# Mutating an antibody Fv against 6-phosphogluconolactonase

The target was 6-phosphogluconolactonase, or possibly one domain of it: MITITGLNDDIYTAMLGNAQERVIESIMTAASQGRTSITIASKGLTPGFLSQLQNEGVDNLAEQDGRYKLFWEF

The starting design was an antibody Fv: VH: QVQLQQSGAELVRPGTSVKISCKASGYNFTRSAMGWVKQRPGHGLEWIGDILVFEGKVNYNEKFKGKATLTADTSSSTAYMQLSSLTSEDSAVYFCATRKKNNRYWGQGTTLTVSS VL: DIQMTQSSSSFSVSLGDRTTITCKASEDIKEFLAWFQQKPGNAPRLLISGASTLATGVPSRFSGSGSGKDYTLSITSLQTEDVATYYCQQLLSPPPTFGGGTKLEIK

Predicted complex (target, then binder):
């Protein structure tokens, strides 16, 4: 029998990484279309990830419905 | 070099309105959000709302809907908060604040005194 | 609304000592927490974001920690300029509520 101790943490980390890559893809798609903002679900938006985005010039604002406005300058 | 300069102290009568300004410099005001905070002794700090300047979209704290109106003028890089139907409970220091480069920048505060 | 509680309203602390200030949320705020310093007559100043990230220009004697509902601001080697009121703020869910503040005084 193989050990599976820690599997739930590994699943969480993988799902978090996937969510964050989807956020980056959404930003890049909007930018390639000439847009300077998107509104997205909060999945993957940890404080650390939002800080990284802000260091790269992508600002954020939480909206009343729980989604986030991400916006940047051209 | 981000700076937020607020309008001066106000002494007003109950039942009137007041408009507080917050002039921004040192960053792209149009591509930003401006928040507003109320500070009263004994009641701490309360978020009033924020305005996403380029969209004109406002998110209000439900407690301040009908009391506060947030606007912005991109040509002057100035955000405004109007407070209506003033009572003594509106006497407070009001701050504008914005977030940039993983920091929080605040105006110097505007003291409002509502007195009969 | 998420309520933020700072159980101590004031502390008296000697220069050079270590002190901690606590903040408790009414629900898990997932480290969406900021700490601010405010001196009389001034606007608040950001010290810590994301529960533990030191803001630019803030001395390294300040640090933040915590998770879930329980968060701590730590000040080592207390200095005279650290006399202020300290506030926490949750940023997970609108409205972004503040704690009631903790005033730090010198003995």
């Amino acid at each position: 029998m193989i050990t599976i101790t820690g599997l739930n943490d590994d699943i969480y980390t993988a799902m978090l990484g996937n969510a964050q890559e989807r956020v980056i893809e959404s930003i890049m798609t909007a930018a390639s279309q000439g847009r300077t903002s998107i509104t997205i679900a909060s999945k993957g938006l940890t404080p650390g990830f939002l800080s990284q985005l802000q260091n790269e010039g992508v600002d954020n604002l939480a909206e009343q419905d729980g989604r986030y406005k991400l916006f940047w300058e051209f | 070099q981000v700076q937020l300069q607020q309008s001066g102290a106000e002494l007003v009568r109950p039942g009137t309105s007041v408009k507080i300004s917050c002039k921004a410099s040192g960053y792209n005001f149009t591509r930003s959000a401006m928040g507003w905070v109320k500070q009263r002794p004994g009641h701490g700090l309360e978020w009033i709302g924020d305005i996403l300047v380029f969209e004109g979209k406002v998110n209000y704290n439900e407690k301040f809907k009908g009391k506060a109106t947030l606007t912005a003028d991109t040509s002057s890089s100035t955000a405004y908060m109007q407070l209506s139907s003033l009572t003594s409970e509106d006497s407070a220091v009001y701050f504008c604040a914005t977030r940039k480069k993983n920091n929080r920048y605040w105006g110097q505060g505007t003291t409002l005194t509502v007195s009969s | 609304d998420i309520q933020m509680t700072q159980s101590s309203s004031s502390f008296s602390v000697s220069l050079g000592d270590r002190t901690t200030i606590t903040c408790k949320a009414s629900e898990d705020i997932k480290e969406f927490l900021a700490w601010f310093q405010q001196k009389p007559g001034n606007a608040p100043r950001l010290l810590i974001s994301g529960a533990s990230t030191l803001a630019t220009g803030v001395p390294s004697r300040f640090s933040g920690s915590g998770s879930g509902k329980d968060y701590t601001l730590s000040i080592t080697s207390l200095q005279t300029e650290d006399v202020a009121t300290y506030y926490c703020q949750q940023l997970l869910s609108p409205p972004p509520t503040f704690g009631g503040g903790t005033k730090l005084e010198i003995k």

The site spanned target strands, a helix and neighbouring loops. In the starting model, CDR-H2 lay against strand residues Leu61, Glu63, Lys69 and Phe71, while CDR-H1 reached Thr36 and Glu73. CDR-H3 met Asp59 and Asn60, along with Ser51, Gln54 and Asn55 on the helix. CDR-L1 covered Thr46, Pro47 and Leu50, and CDR-L3 touched Ala62 and Gln64.

Antibody residues carry the prefix H: (heavy) or L: (light) and are numbered sequentially along each chain; target residues have no prefix. All structures and outcomes were computed predictions, not measurements. Each candidate was built from, and compared with, the best design so far, called the working design.

## L:F32L

L:Phe32, in CDR-L1, rested on Thr46, Pro47 and Leu50 at the start of the target helix. Once leucine was introduced, the predicted interaction weakened greatly. The candidate had no reliable pose, but leucine probably could not cover the surface that the broad, flat ring had covered.

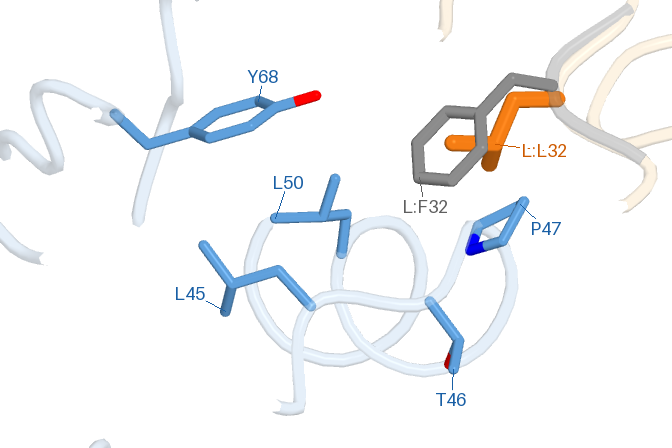
L:F32L overlaid on the earlier pose, with the old side chain gray, the new one orange, and target Leu45, Thr46, Pro47, Leu50 and Tyr68 blue. Only one of the repeated predictions is pictured each time, with dashes for its possible hydrogen bonds; some don't hold up in repeat predictions, and the text doesn't count them.

## H:S32P

H:Ser32, in CDR-H1, only grazed Phe71. Proline was tried, and modelled binding dropped sharply. The complex could not be placed with confidence. Proline restricts the backbone and removes its amide hydrogen, so it may have distorted the loop.

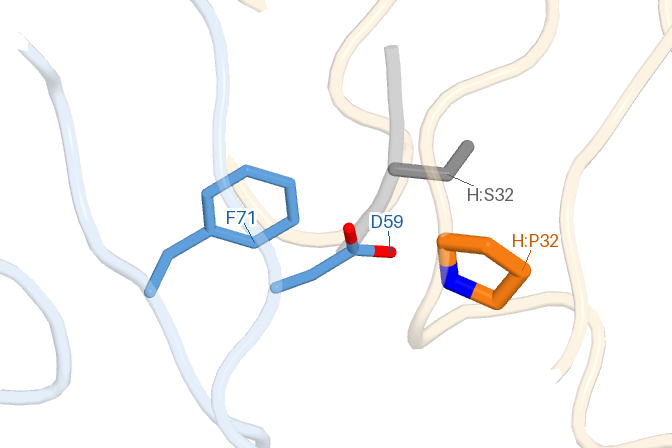
H:S32P with target Asp59 and Phe71.

## H:L52P

H:Leu52, in CDR-H2, nestled against Leu61, Lys69 and Phe71. Given proline, the model expected much diminished binding. No dependable pose emerged. The mutation likely sacrificed hydrophobic packing and may also have strained the backbone.

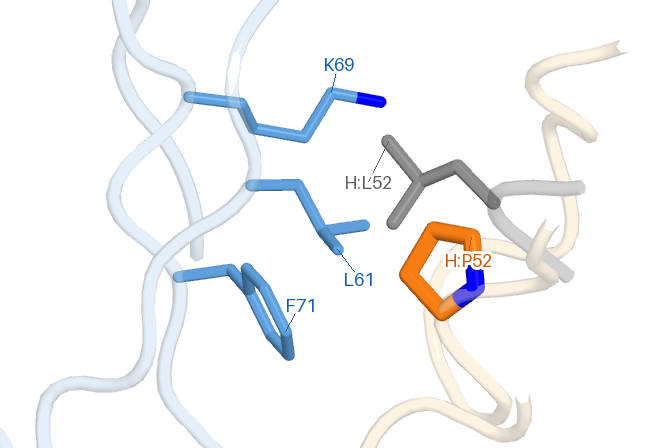
H:L52P with target Leu61, Lys69 and Phe71.

## H:L52G

This mutation removed the same side chain from Leu61, Lys69 and Phe71 altogether. With glycine in place, the computed interaction became far weaker, and the pose was again uncertain. Rigid proline and flexible glycine both fared badly, suggesting that the missing leucine packing was the shared cause.

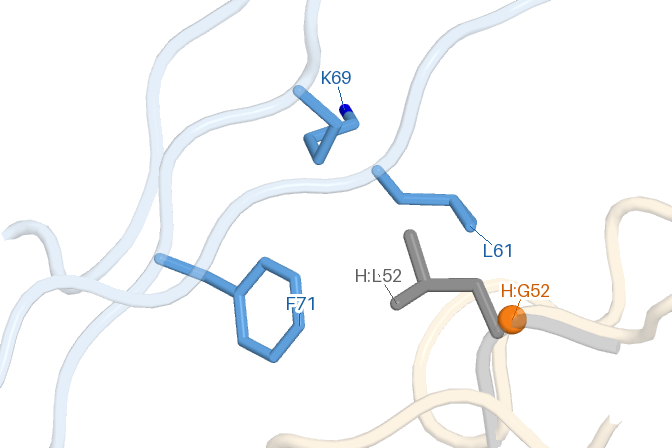
H:L52G overlaid on the earlier pose, with target Leu61, Lys69 and Phe71.

## H:K101Y

H:Lys101, in CDR-H3, made only glancing contact with Gln54. When tyrosine was tried, predicted binding fell. No trustworthy contacts could be read from the candidate. Losing a positive charge near the acidic Asp59, or fitting a ring into the loop, may have been responsible.

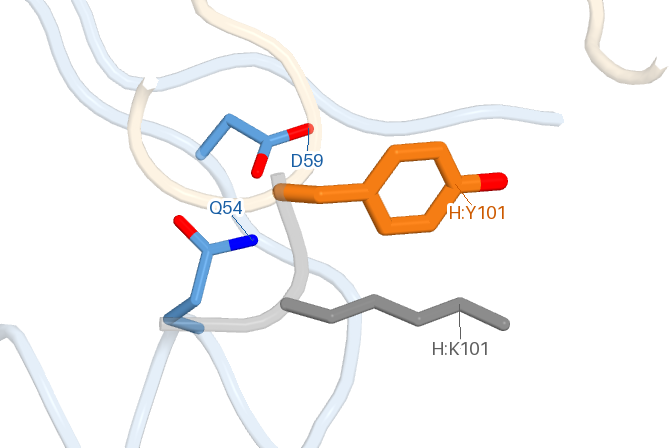
H:K101Y with target Gln54 and Asp59.

## H:E55T

H:Glu55, in CDR-H2, formed a salt bridge with Lys69. Given threonine, binding was expected to diminish. Although the new geometry was unresolved, a short, neutral side chain cannot form that ion pair, which plausibly explained the loss.

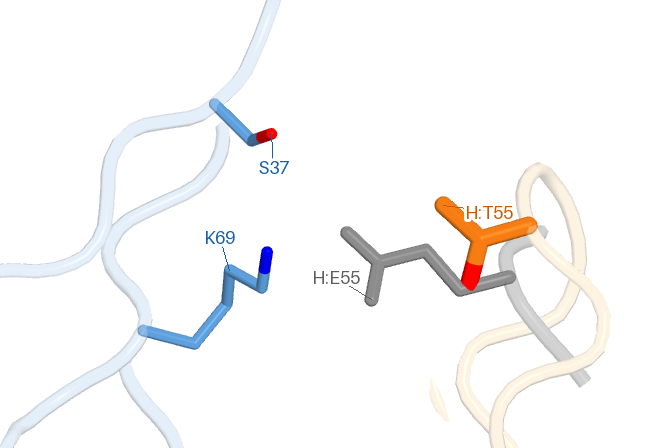
H:E55T with target Ser37 and Lys69.

## H:S32T

This mutation kept the hydroxyl of H:Ser32, at the edge of Phe71, and added a methyl group. Once it was introduced, the modelled interaction weakened severely. No convincing pose was found. The position may have had too little room for even a small branch.

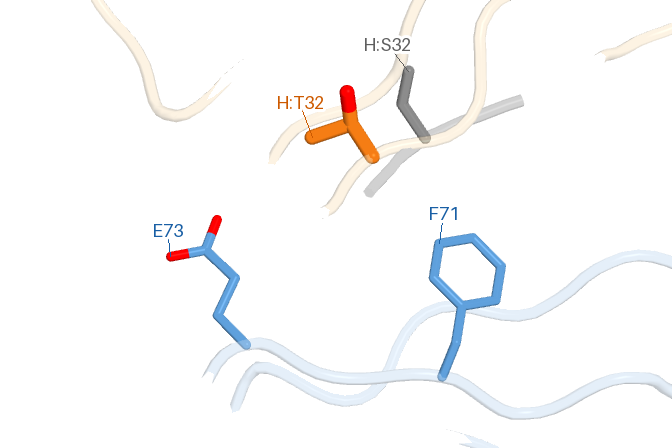
H:S32T with target Phe71 and Glu73.

## L:E31G

L:Glu31, in CDR-L1, lightly brushed Pro47. Glycine was tried, and binding dropped steeply in the model. The pose was uncertain, and so slight an original contact did not explain the effect. Glycine may have loosened the loop that presented L:Phe32.

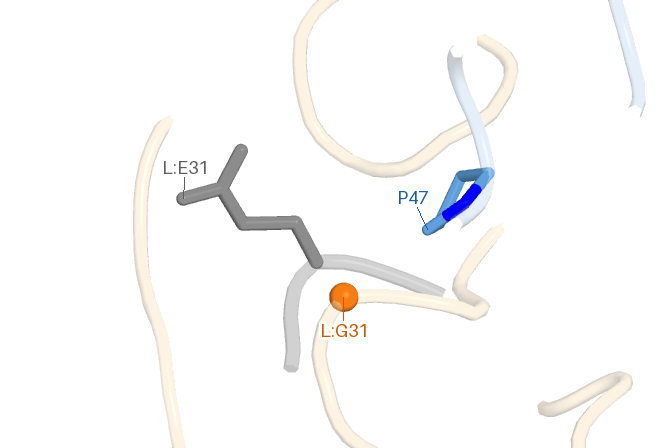
L:E31G with target Pro47.

## L:S93I

L:Ser93, in CDR-L3, had no persistent contact with the target. Given isoleucine, the model expected improved binding, and this candidate became the working design. Isoleucine made no lasting contact either, so the contacts did not explain the gain. An indirect effect on loop shape was one possibility.

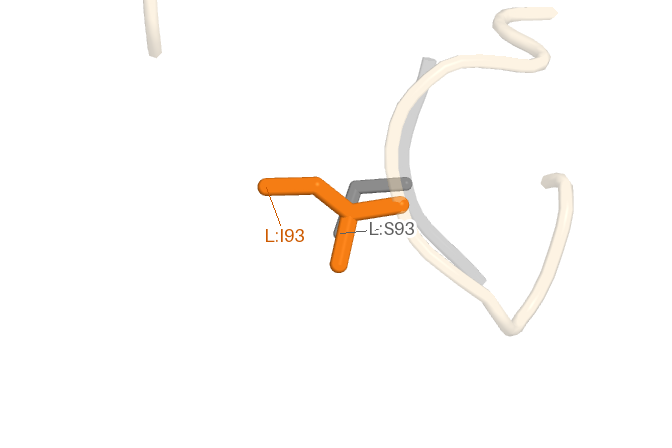
L:S93I, with no target residue near enough to draw.

## H:F54A

In the new working design, H:Phe54 of CDR-H2 lay against Ser37 and Phe71. Once alanine was introduced, the predicted interaction weakened greatly. The model settled on no reliable arrangement. A methyl group presumably could not replace the ring's packing against Phe71.

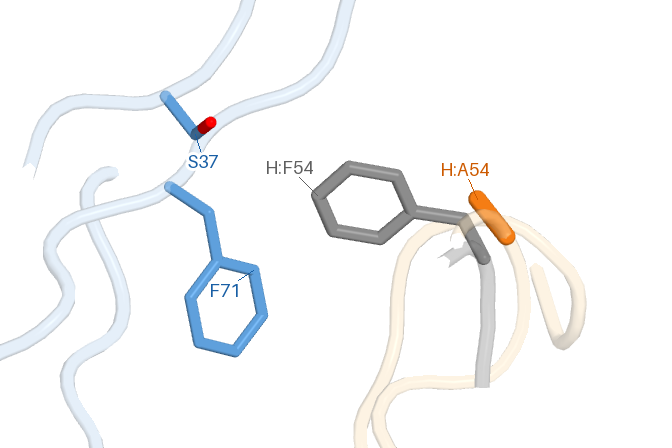
H:F54A with target Ser37 and Phe71.

## L:L92F

L:Leu92, in CDR-L3, scarcely reached Tyr68. Phenylalanine was tried, and computed binding held about steady, so the mutation was not kept. The ring found no consistent partner on the target, although elsewhere H:Lys57 gained packing against Glu63. Position L:92 appeared to be peripheral.

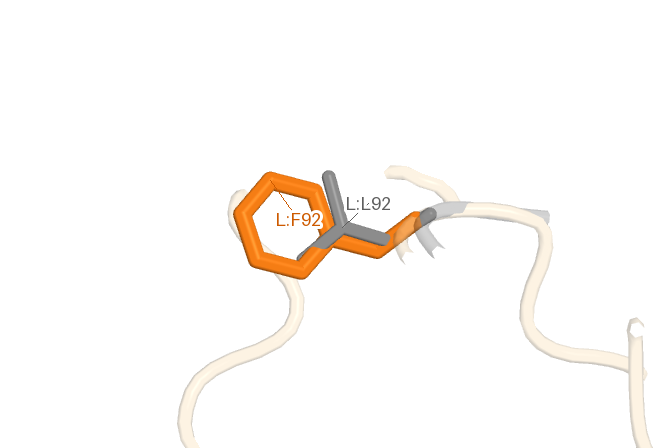
L:L92F, with no target residue near enough to draw.

## L:F32M

Methionine replaced the ring that L:Phe32 laid over Thr46, Pro47 and Leu50. Given this mutation, expected binding was much diminished, and the pose could not be trusted. As with leucine, hydrophobicity alone seemed insufficient without the ring's shape.

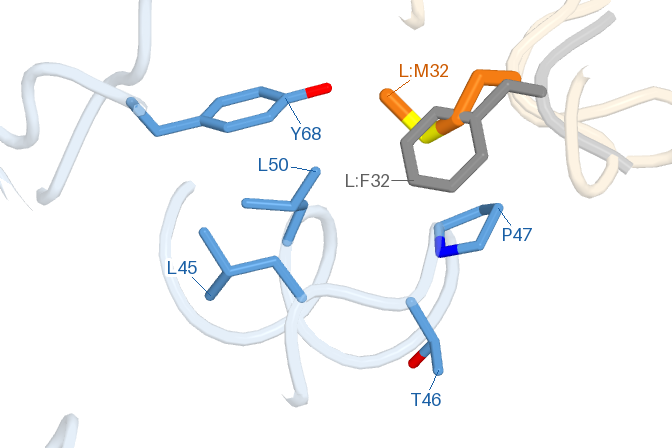
L:F32M with target Leu45, Thr46, Pro47, Leu50 and Tyr68.

## H:S32V

H:Ser32, with its marginal contact to Phe71, was changed to valine. Once valine was present, the modelled interaction weakened sharply, leaving no well-defined pose. Proline, threonine and valine are all bulkier than serine close to the backbone, so crowding or altered loop geometry could account for all three results.

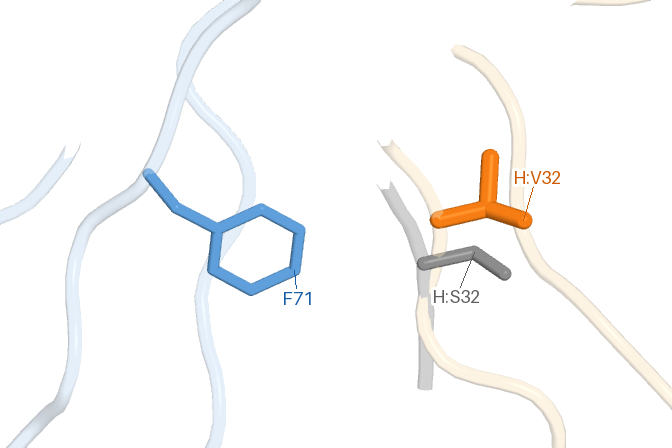
H:S32V with target Phe71.

## L:F32Y

This mutation added a hydroxyl to the L:Phe32 ring, which sat on Thr46, Pro47 and Leu50. Tyrosine was tried, and predicted binding dropped steeply. It still packed against Thr46 and Pro47 and formed a hydrogen bond to the Leu45 backbone, but the Leu50 contact was lost. The new bond apparently did not repay the lost packing or the cost of burying a polar group. Together with leucine and methionine, this pointed to a preference for a ring that was entirely nonpolar.

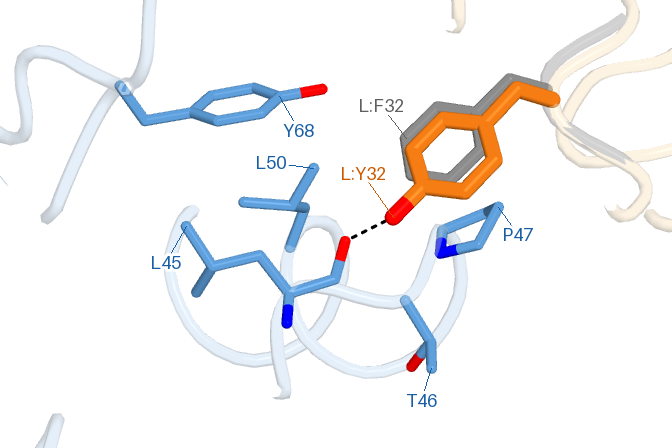
L:F32Y with target Leu45, Thr46, Pro47, Leu50 and Tyr68.

## L:P94L

L:Pro94, in CDR-L3, leaned on Ala62 and Gln64. Given leucine, the model expected greatly improved binding, and the mutation joined L:S93I in the working design. Leucine kept both contacts and added Glu63. Elsewhere, H:Arg31 gained hydrogen bonds to the backbones of Thr36 and Trp72, and H:Asn59 gained one to the backbone of Ala62. The longer side chain and freer backbone may have let the whole Fv seat more closely.

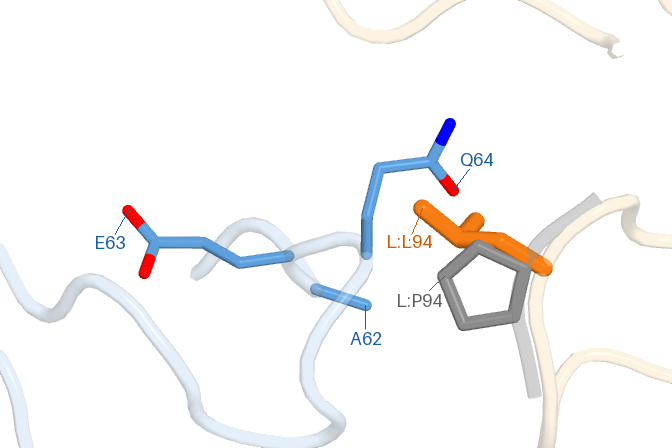
L:P94L with target Ala62, Glu63 and Gln64.

## The design with L:S93I and L:P94L

The best design overall carried L:S93I and L:P94L: VH: QVQLQQSGAELVRPGTSVKISCKASGYNFTRSAMGWVKQRPGHGLEWIGDILVFEGKVNYNEKFKGKATLTADTSSSTAYMQLSSLTSEDSAVYFCATRKKNNRYWGQGTTLTVSS VL: DIQMTQSSSSFSVSLGDRTTITCKASEDIKEFLAWFQQKPGNAPRLLISGASTLATGVPSRFSGSGSGKDYTLSITSLQTEDVATYYCQQLLILPPTFGGGTKLEIK

It was predicted to bind far better than the starting design, although its interface was modelled with only moderate confidence.

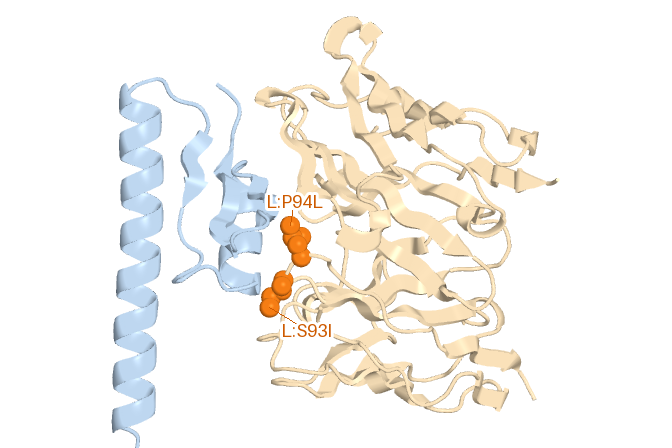
The final complex, with the target pale blue, the binder pale orange, and the L:S93I and L:P94L side chains as orange spheres.

## What the target wanted from a binder

The predictions favored well-fitted nonpolar side chains in three places: H:Leu52 and H:Phe54 on the strand surface around Leu61 and Phe71, L:Phe32 at the start of the helix, and leucine at L:94 along Ala62 to Gln64. Isoleucine was preferred to serine at L:93, apparently indirectly, and L:P94L was tested only in its presence.

Among the polar contacts, the predictions favored an acidic residue at H:55 opposite Lys69. The final model also paired H:Lys57 with Glu63 and H:Lys100 with Asp59, and drew hydrogen bonds from H:Asn28, H:Arg31, H:Asn59, H:Tyr60 and H:Asn102, though none of these was mutated.

The predictions disfavored shrinking H:Leu52 or H:Phe54 and replacing L:Phe32, even with tyrosine. They also favored leaving H:Ser32, L:Glu31 and H:Lys101 alone: each made little contact with the target, yet every replacement tried there lowered modelled binding.